Nanobody variants against competence protein TfoX

The nanobody covers a surface of TfoX, a competence protein from Alphaproteobacteria, where helices lie beside short strands and their connecting loops. The patch mixes hydrophobic side chains, charged groups and exposed backbone.

Target sequence: MSDIIAWIEEALAPVGAVTSRAMMGGRTVYCDGIVFAIVADDELWFKADATSDAIWDEAGCDRFTYQMGEKTGTMNYRRAPGDVHDDPDAMRHWAKIAIAAGARGQLKKAKRR

Starting nanobody sequence: QVQLQESGGGLVQAGGSLRLSCAASGFTFSTTAMGWYRQAPGKEREFVAAIISFGWTLYADSVKGRFTISRDNAKNTVYLQMNSLKPEDTAVYYCAAATYTGARDNTYWGQGTQVTVSS

Predicted structure:
Amino acid sequence: MSDIIAWIEEALAPVGAVTSRAMMGGRTVYCDGIVFAIVADDELWFKADATSDAIWDEAGCDRFTYQMGEKTGTMNYRRAPGDVHDDPDAMRHWAKIAIAAGARGQLKKAKRR
Amino acid sequence: QVQLQESGGGLVQAGGSLRLSCAASGFTFSTTAMGWYRQAPGKEREFVAAIISFGWTLYADSVKGRFTISRDNAKNTVYLQMNSLKPEDTAVYYCAAATYTGARDNTYWGQGTQVTVSS
């Protein structure tokens, strides 16, 4: 478990059960089973969606991008504001916005059995 | 095996109230996010409400102030209290659980319960 994952688990203890799983290029992070973050290359990215995009944009949080050959892809994840790494109240504030986006999206996309 | 069973749907006049229940089994209920979604004919399934550990709740803007989600961990049951119902609330309502039961993320749905709001 990376230092970032351990810190997230500690900061979010009053919010919910934090788990993580290995995925391509990093780890996917969950709260009570809701996907809300990615840790890739020791950077933290929070899940966003149409409902929360304005909040992330106002805070100046860049979108996650990746390369597939000559094309640049993107996912609606936002670079975590820097203060989350030192301030558990900041971590909870921004993580809750991401968990809400995850709850709206993940439960909508559930497979029918 | 994960099971979700909704109940409490029916026909109600606009302005009325209904309470939906979802009985859950086959997973650790108290540390699993639970939610309600709805789907009207010809429309995509849309988020209504979710409840996370320690009672944190989330609502779609269209239902805020009218709907209340709650859970009873002793009964493994999640509820949706729906007040001031409008015809546009007419839909099949689905209980959902964000449970992890293996190497991959799993989100499970119940069978759904019909809510019909007449004008």
């Amino acid at each position: 478990m990376s230092d970032i994952i351990a810190w997230i688990e500690e900061a979010l203890a009053p919010v919910g059960a934090v788990t993580s799983r290995a995925m391509m290029g990093g780890r996917t992070v969950y709260c009570d089973g809701i996907v809300f973050a990615i840790v890739a290359d020791d950077e933290l990215w929070f899940k966003a969606d149409a409902t929360s995009d304005a909040i992330w944009d106002e805070a100046g949080c860049d979108r996650f991008t990746y390369q597939m050959g000559e094309k640049t892809g993107t996912m609606n994840y936002r670079r975590a504001p820097g203060d989350v790494h030192d301030d558990p109240d900041a971590m909870r504030h921004w993580a809750k916005i991401a968990i809400a986006a995850g709850a709206r999206g993940q439960l909508k996309k559930a497979k029918r059995r | 095996q994960v099971q979700l069973q909704e109940s409490g749907g029916g026909l109600v006049q606009a302005g009325g109230s209904l309470r939906l229940s979802c009985a859950a089994s086959g997973f650790t209920f108290s540390t699993t996010a639970m939610g309600w979604y709805r789907q009207a004919p010809g429309k995509e399934r849309e988020f209504v409400a979710a409840i996370i550990s320690f009672g944190w709740t989330l609502y779609a803007d269209s239902v805020k102030g009218r709907f209340t989600i709650s859970r009873d961990n002793a009964k493994n049951t999640v509820y949706l209290q729906m007040n001031s119902l409008k015809p546009e609330d007419t839909a099949v309502y689905y209980c959902a659980a964000a449970t992890y039961t293996g190497a991959r993320d799993n989100t499970y749905w119940g069978q759904g319960t019909q809510v019909t709001v007449s004008s």

All structures and binding effects described here are computed by a model that predicts and assesses interfaces, and none is measured. Residues are numbered sequentially along each chain, without an antibody numbering scheme. Each candidate is made from, and compared with, the parent sequence, meaning the best design so far.

What happens when the binder receives G35A+R104Y, in CDR1 and CDR3?

Result: The pair is predicted to be tolerated, with affinity about unchanged, and the parent sequence stays. Binder Gly35 only grazes target Leu107, and alanine there has no consistent partner. Binder residue 104 brushes target Arg21 whether it is arginine or tyrosine. Such marginal contacts may explain the indifference.

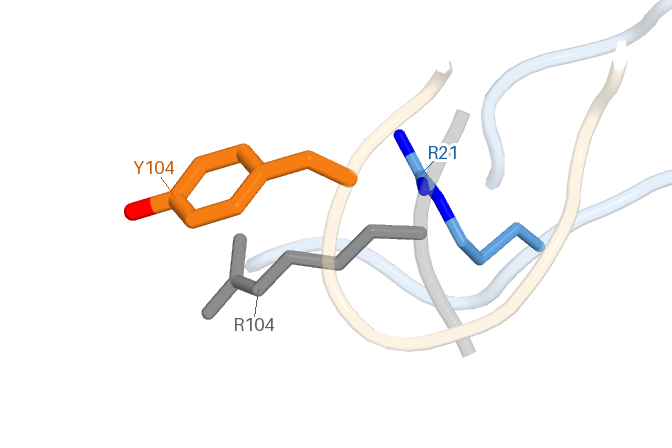
R104Y beside target Arg21, with the old side chain in gray, the new one in orange and the target in blue. Here and below, any dashes link polar atoms that lie close in one sampled model; the discussion ignores those that don't recur across predictions.

How does S53Q, in CDR2, affect binding?

Result: Predicted affinity decreases, and the edit is dropped. Binder Ser53 hydrogen bonds to target Asp32 through both its backbone and its hydroxyl. The glutamine variant cannot be placed reliably, so its contacts are unknown, but a longer side chain plausibly overshoots the position needed for the side-chain bond.

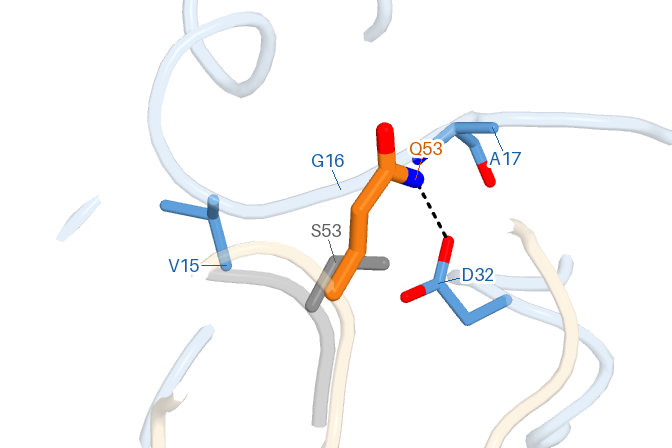
S53Q with target Val15, Gly16, Ala17 and Asp32.

What about S53V at the same position?

Result: Predicted affinity decreases sharply, so serine stays. No dependable binding geometry emerges for this candidate. Valine has no hydroxyl to offer target Asp32, and its branched, nonpolar side chain probably sits poorly beside that carboxylate.

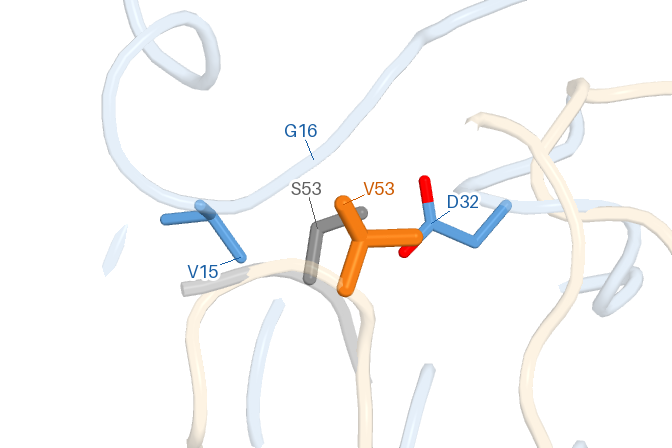
S53V laid onto the parent's pose, near target Val15, Gly16 and Asp32.

What does L58N do, further along CDR2?

Result: It is predicted to be highly damaging and is not kept. Binder Leu58 rests against Ala100 on a target helix. The variant's placement is uncertain, but a polar amide is likely a poor substitute for leucine against this nonpolar spot.

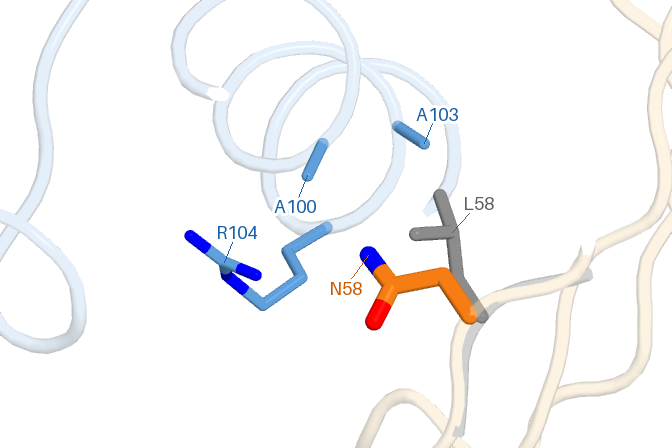
L58N superimposed on the parent's pose, with target Ala100, Ala103 and Arg104.

How does L58F compare with the parent sequence?

Result: Predicted affinity is much higher, and this candidate becomes the parent sequence. Where leucine meets only target Ala100, binder Phe58 lies across Lys96, Ile99 and Ala100. The broad ring appears to cover more of the helix's hydrophobic face, to which the carbon chain of a lysine can contribute. Elsewhere, binder Ile52 gains contact with target Val15, while binder Thr107 loses its packing against target Leu107 and Ala110.

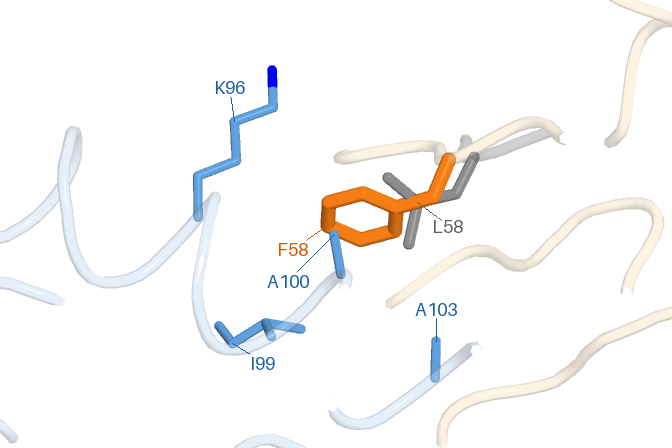
L58F with target Lys96, Ile99, Ala100 and Ala103.

What follows from A98F+A103G+Y108R, all in CDR3?

Result: Predicted affinity increases, and all three edits are carried forward. Binder Ala98 touches only target Gly33, whereas Phe98 also reaches Ile34, Ala103 and Gln106, spanning the gap between a loop and a helix. Binder residue 103 skims target Arg21 before and after, and Arg108 gives up the contact Tyr108 makes with target Lys111. The added ring is a plausible source of the gain, though no candidate tests it alone.

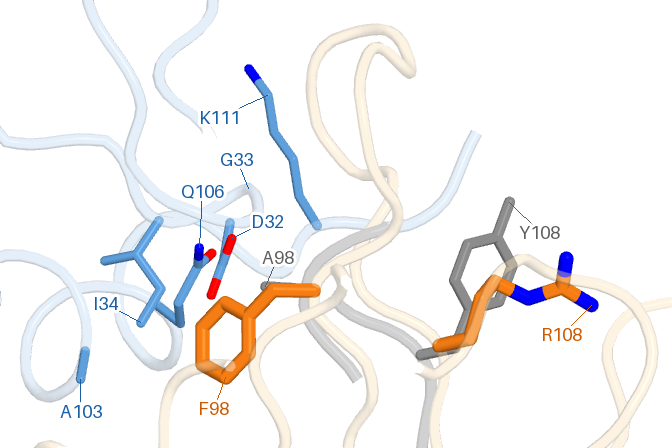
A98F and Y108R with target Gly33, Ile34, Ala103, Gln106 and Lys111.

How does the binder respond to S53K+F54R+D105G?

Result: Predicted affinity is lower, and the set is discarded. Binder Lys53 keeps the backbone hydrogen bond to target Asp32 but loses serine's side-chain bond and forms no salt bridge in exchange. Arg54 retains phenylalanine's contacts with target Pro14 and Val15, though not Gly16, and binder position 105 has little contact either way. The missing hydroxyl fits the earlier results at position 53, but the other edits may contribute.

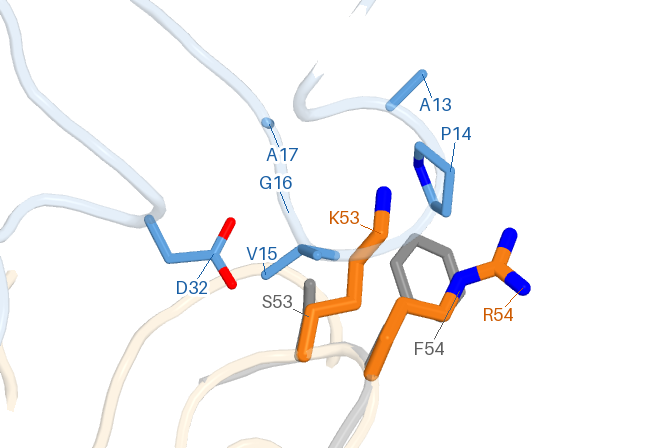
S53K and F54R with target Pro14, Val15, Gly16 and Asp32.

What is the effect of W56E, in CDR2?

Result: Predicted affinity decreases steeply, so tryptophan remains. Binder Trp56 lies against target Val15, Arg92, Lys96 and Ile99. Glutamate keeps only Lys96, with which it forms a salt bridge, and the backbone bond between binder Phe54 and target Val15 disappears. Despite the positive charges nearby, this site seems to value a large nonpolar surface above a complementary charge.

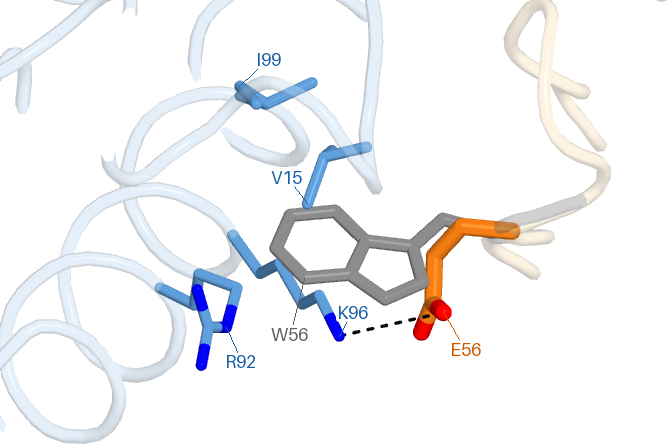
W56E with target Val15, Arg92, Lys96 and Ile99.

Where does T32A+F54G leave the binder?

Result: The pair is predicted to be advantageous and joins the parent sequence. Binder residue 32 hardly meets target Asp32 in either form. Gly54 sheds phenylalanine's packing against target Pro14, Val15 and Gly16 but preserves the backbone hydrogen bond with Val15, and binder Phe98 loses touch with target Ala103. These contacts do not explain the gain. Glycine may let CDR2 turn more comfortably, but neither edit is tested separately.

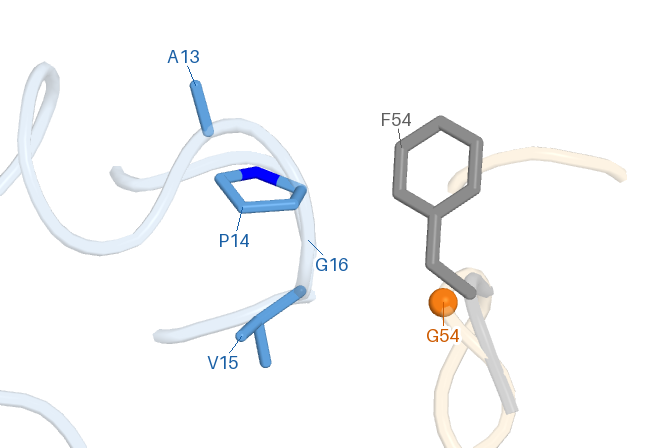
F54G with target Ala13, Pro14, Val15 and Gly16.

What does I52H, in CDR2, change?

Result: Predicted affinity is far lower, and isoleucine is retained. Binder Ile52 sits against target Val15 and Asp32. Histidine touches target Val15, Cys31 and Ile99 and hydrogen bonds to Asp32, so contacts alone would not suggest a loss. One possibility is that burying a polar ring among hydrophobic neighbours costs more than the new bond returns.

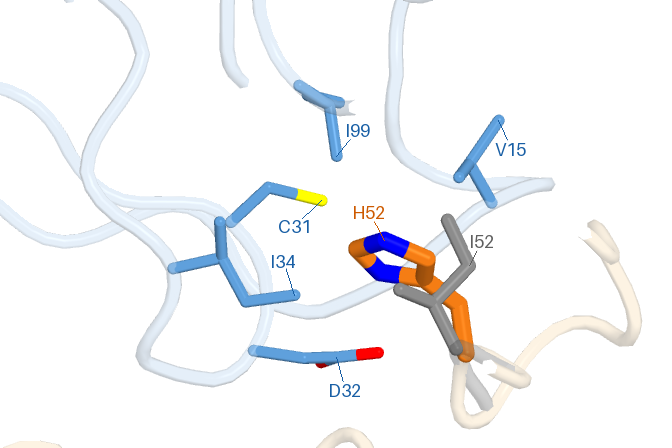
I52H with target Val15, Cys31, Asp32, Ile34 and Ile99.

How does G54Y+F58W+F98E fare?

Result: The combination is predicted to be severely damaging and is set aside. The model finds no trustworthy arrangement for the complex. Glutamate removes the ring that binder Phe98 lays against target Gly33, Ile34 and Gln106, tryptophan may be too bulky for the helix site of Phe58, and tyrosine may restrict the turn at Gly54. Their effects cannot be separated.

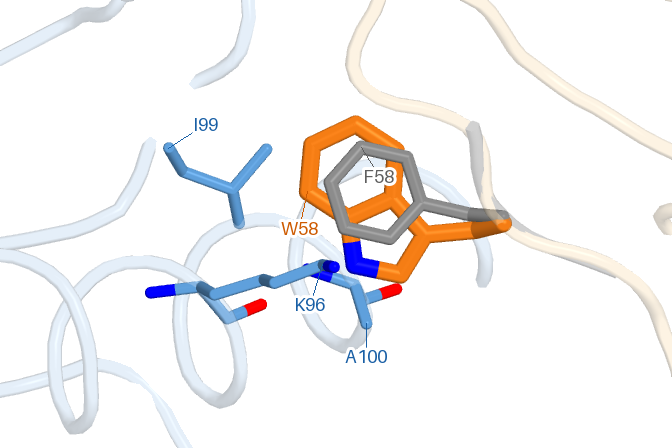
F58W laid onto the parent's pose, beside target Lys96, Ile99 and Ala100.

What comes of A33N+I52T+N106T, with an edit in each CDR?

Result: Predicted affinity decreases greatly, leaving the parent sequence in place. In the parent, binder Ala33 makes a backbone hydrogen bond with target Asp32 and nestles against Asp32 and Ile34, while binder Asn106 is peripheral. The new contacts are too uncertain to read. Asparagine could crowd position 33, and threonine at 52 could weaken the packing against target Val15.

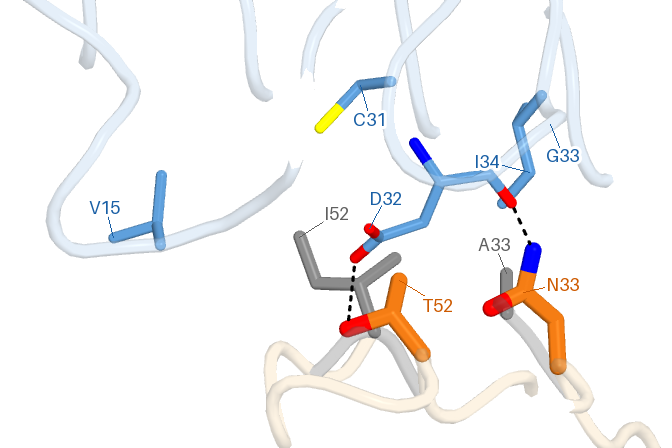
A33N and I52T with target Val15, Cys31, Asp32, Gly33 and Ile34.

What is the outcome of T31P+F58D+N106D?

Result: Predicted affinity is much lower, and none of the edits is kept. Binder Asp58 forms a salt bridge with target Arg104 but abandons the ring's contacts with Lys96, Ile99 and Ala100. Nearby, binder Trp56 loses target Val15 and Arg92 while gaining Ala100. Binder Pro31 picks up target Ala17, and Asp106 has no stable partner. Lost hydrophobic cover at position 58 is a likely cause, consistent with L58N.

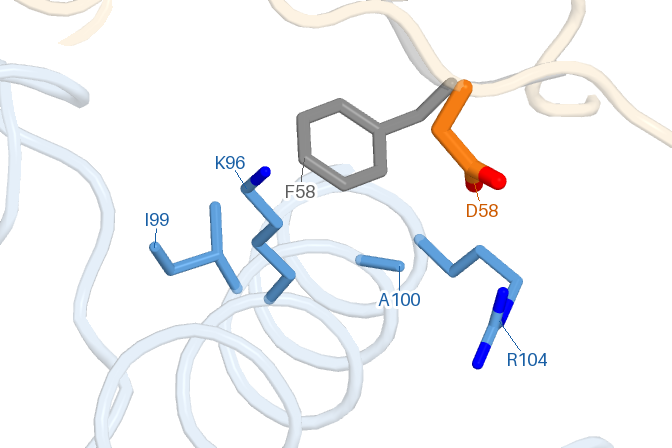
F58D with target Lys96, Ile99, Ala100 and Arg104.

How does A33W+W56E+F98Y perform?

Result: It is predicted to be very damaging and is not adopted. The complex is too uncertain to assign contacts. W56E alone already causes a large predicted loss in an earlier parent, so it may suffice here. Tryptophan might also overfill the space between binder Ala33 and target Ile34, and nothing firm can be concluded about binder Tyr98.

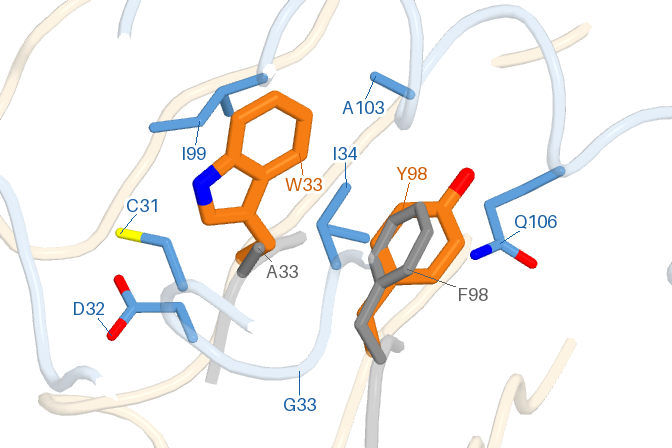
A33W and F98Y with target Asp32, Gly33, Ile34, Ala103 and Gln106.

What happens with W56N+F58Y?

Result: Predicted affinity decreases by a large margin, and the parent sequence stands. Binder Asn56 merely brushes target Val15 and Lys96, losing tryptophan's broad contact. Tyr58 still meets target Ile99 and Ala100 but no longer Lys96, and binder Ile52 loses target Asp32. Removal of the indole is a likely cause, as with W56E, although tyrosine's hydroxyl may add a cost.

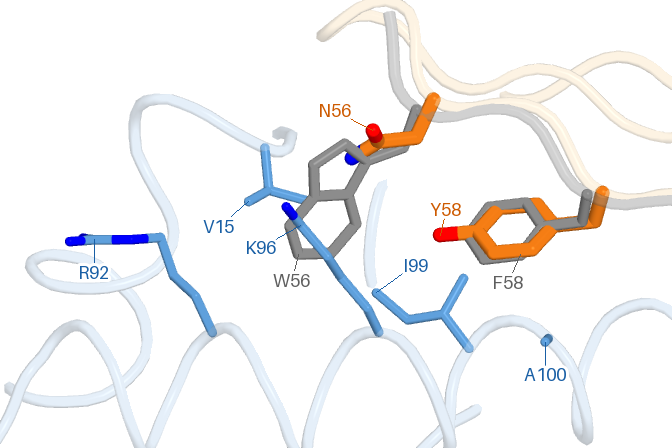
W56N and F58Y with target Val15, Arg92, Lys96, Ile99 and Ala100.

What does S53K+N106D do?

Result: The pair is predicted to be damaging and is left out. Binder Lys53 touches target Gly16 and keeps the backbone bond to Asp32, but serine's side-chain bond is gone. Asp106 loses asparagine's faint contact with target Tyr30 and Gly33. Together with the other edits at position 53, this suggests that target Asp32 prefers a short, well-placed donor to a long positive side chain.

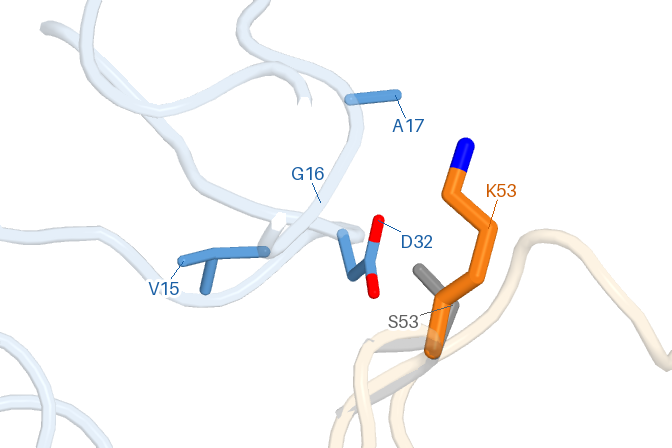
S53K with target Val15, Gly16, Ala17 and Asp32.

How does Y100L+R108W, in CDR3, affect binding?

Result: Predicted affinity is essentially unchanged, and the parent sequence is retained. Binder Tyr100 covers target Thr19, Arg21, Tyr30 and Gly33, of which leucine keeps Arg21 and Tyr30. Neither arginine nor tryptophan at binder position 108 holds a lasting contact. A new hydrogen bond from binder Asn106 to the backbone of target Gly33 may offset the lost packing.

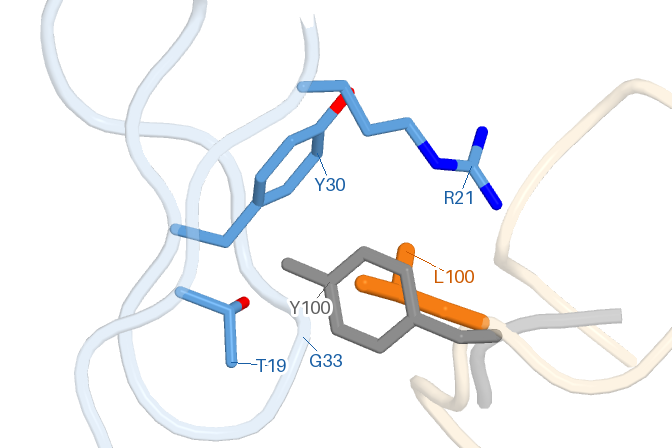
Y100L with target Thr19, Arg21, Tyr30 and Gly33.

The best design in the series carries T32A+F54G+L58F+A98F+A103G+Y108R. Its predicted affinity is far higher than that of the starting nanobody, and its interface is modelled with confidence.

Its sequence: QVQLQESGGGLVQAGGSLRLSCAASGFTFSTAAMGWYRQAPGKEREFVAAIISGGWTFYADSVKGRFTISRDNAKNTVYLQMNSLKPEDTAVYYCAAFTYTGGRDNTRWGQGTQVTVSS

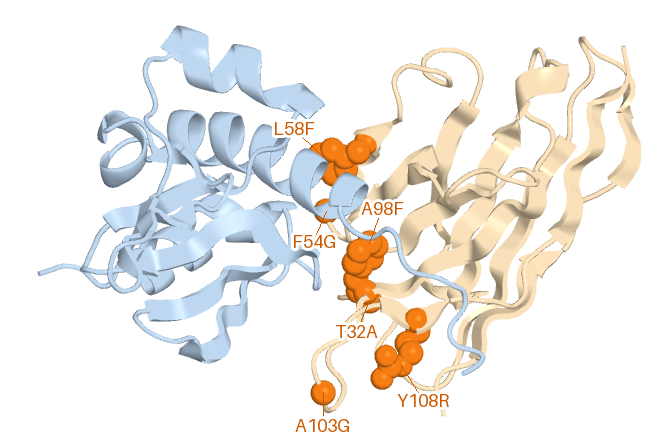
The whole final complex, with the target in pale blue, the binder in pale orange and side chains that differ from the start as orange spheres.

The predictions favor a binder whose CDR2 lays broad hydrophobic side chains on this target: Trp56 against target Val15, Arg92, Lys96 and Ile99, Phe58 across target Lys96, Ile99 and Ala100, and Ile52 beside target Val15. Around target Asp32 they favor small residues, with binder Ser53 supplying a hydroxyl and Ala33 a backbone hydrogen bond. Position 54 bonds to target Val15 through its backbone, for which glycine suffices.

In CDR3, the models support a hydrophobic ring at position 98 against target Gly33, Ile34 and Gln106, though only from combined edits. Position 100 appears to accept tyrosine or leucine, and positions 104 and 108 seem permissive. The binder's framework residues Tyr37 and Phe47 also meet the target around Ala103, but no candidate varies them.

The predictions argue against replacing Ser53, putting histidine at 52, or placing small polar or acidic residues at 56 and 58. At those last two positions, candidates that trade an aromatic ring for a salt bridge have much lower predicted affinity.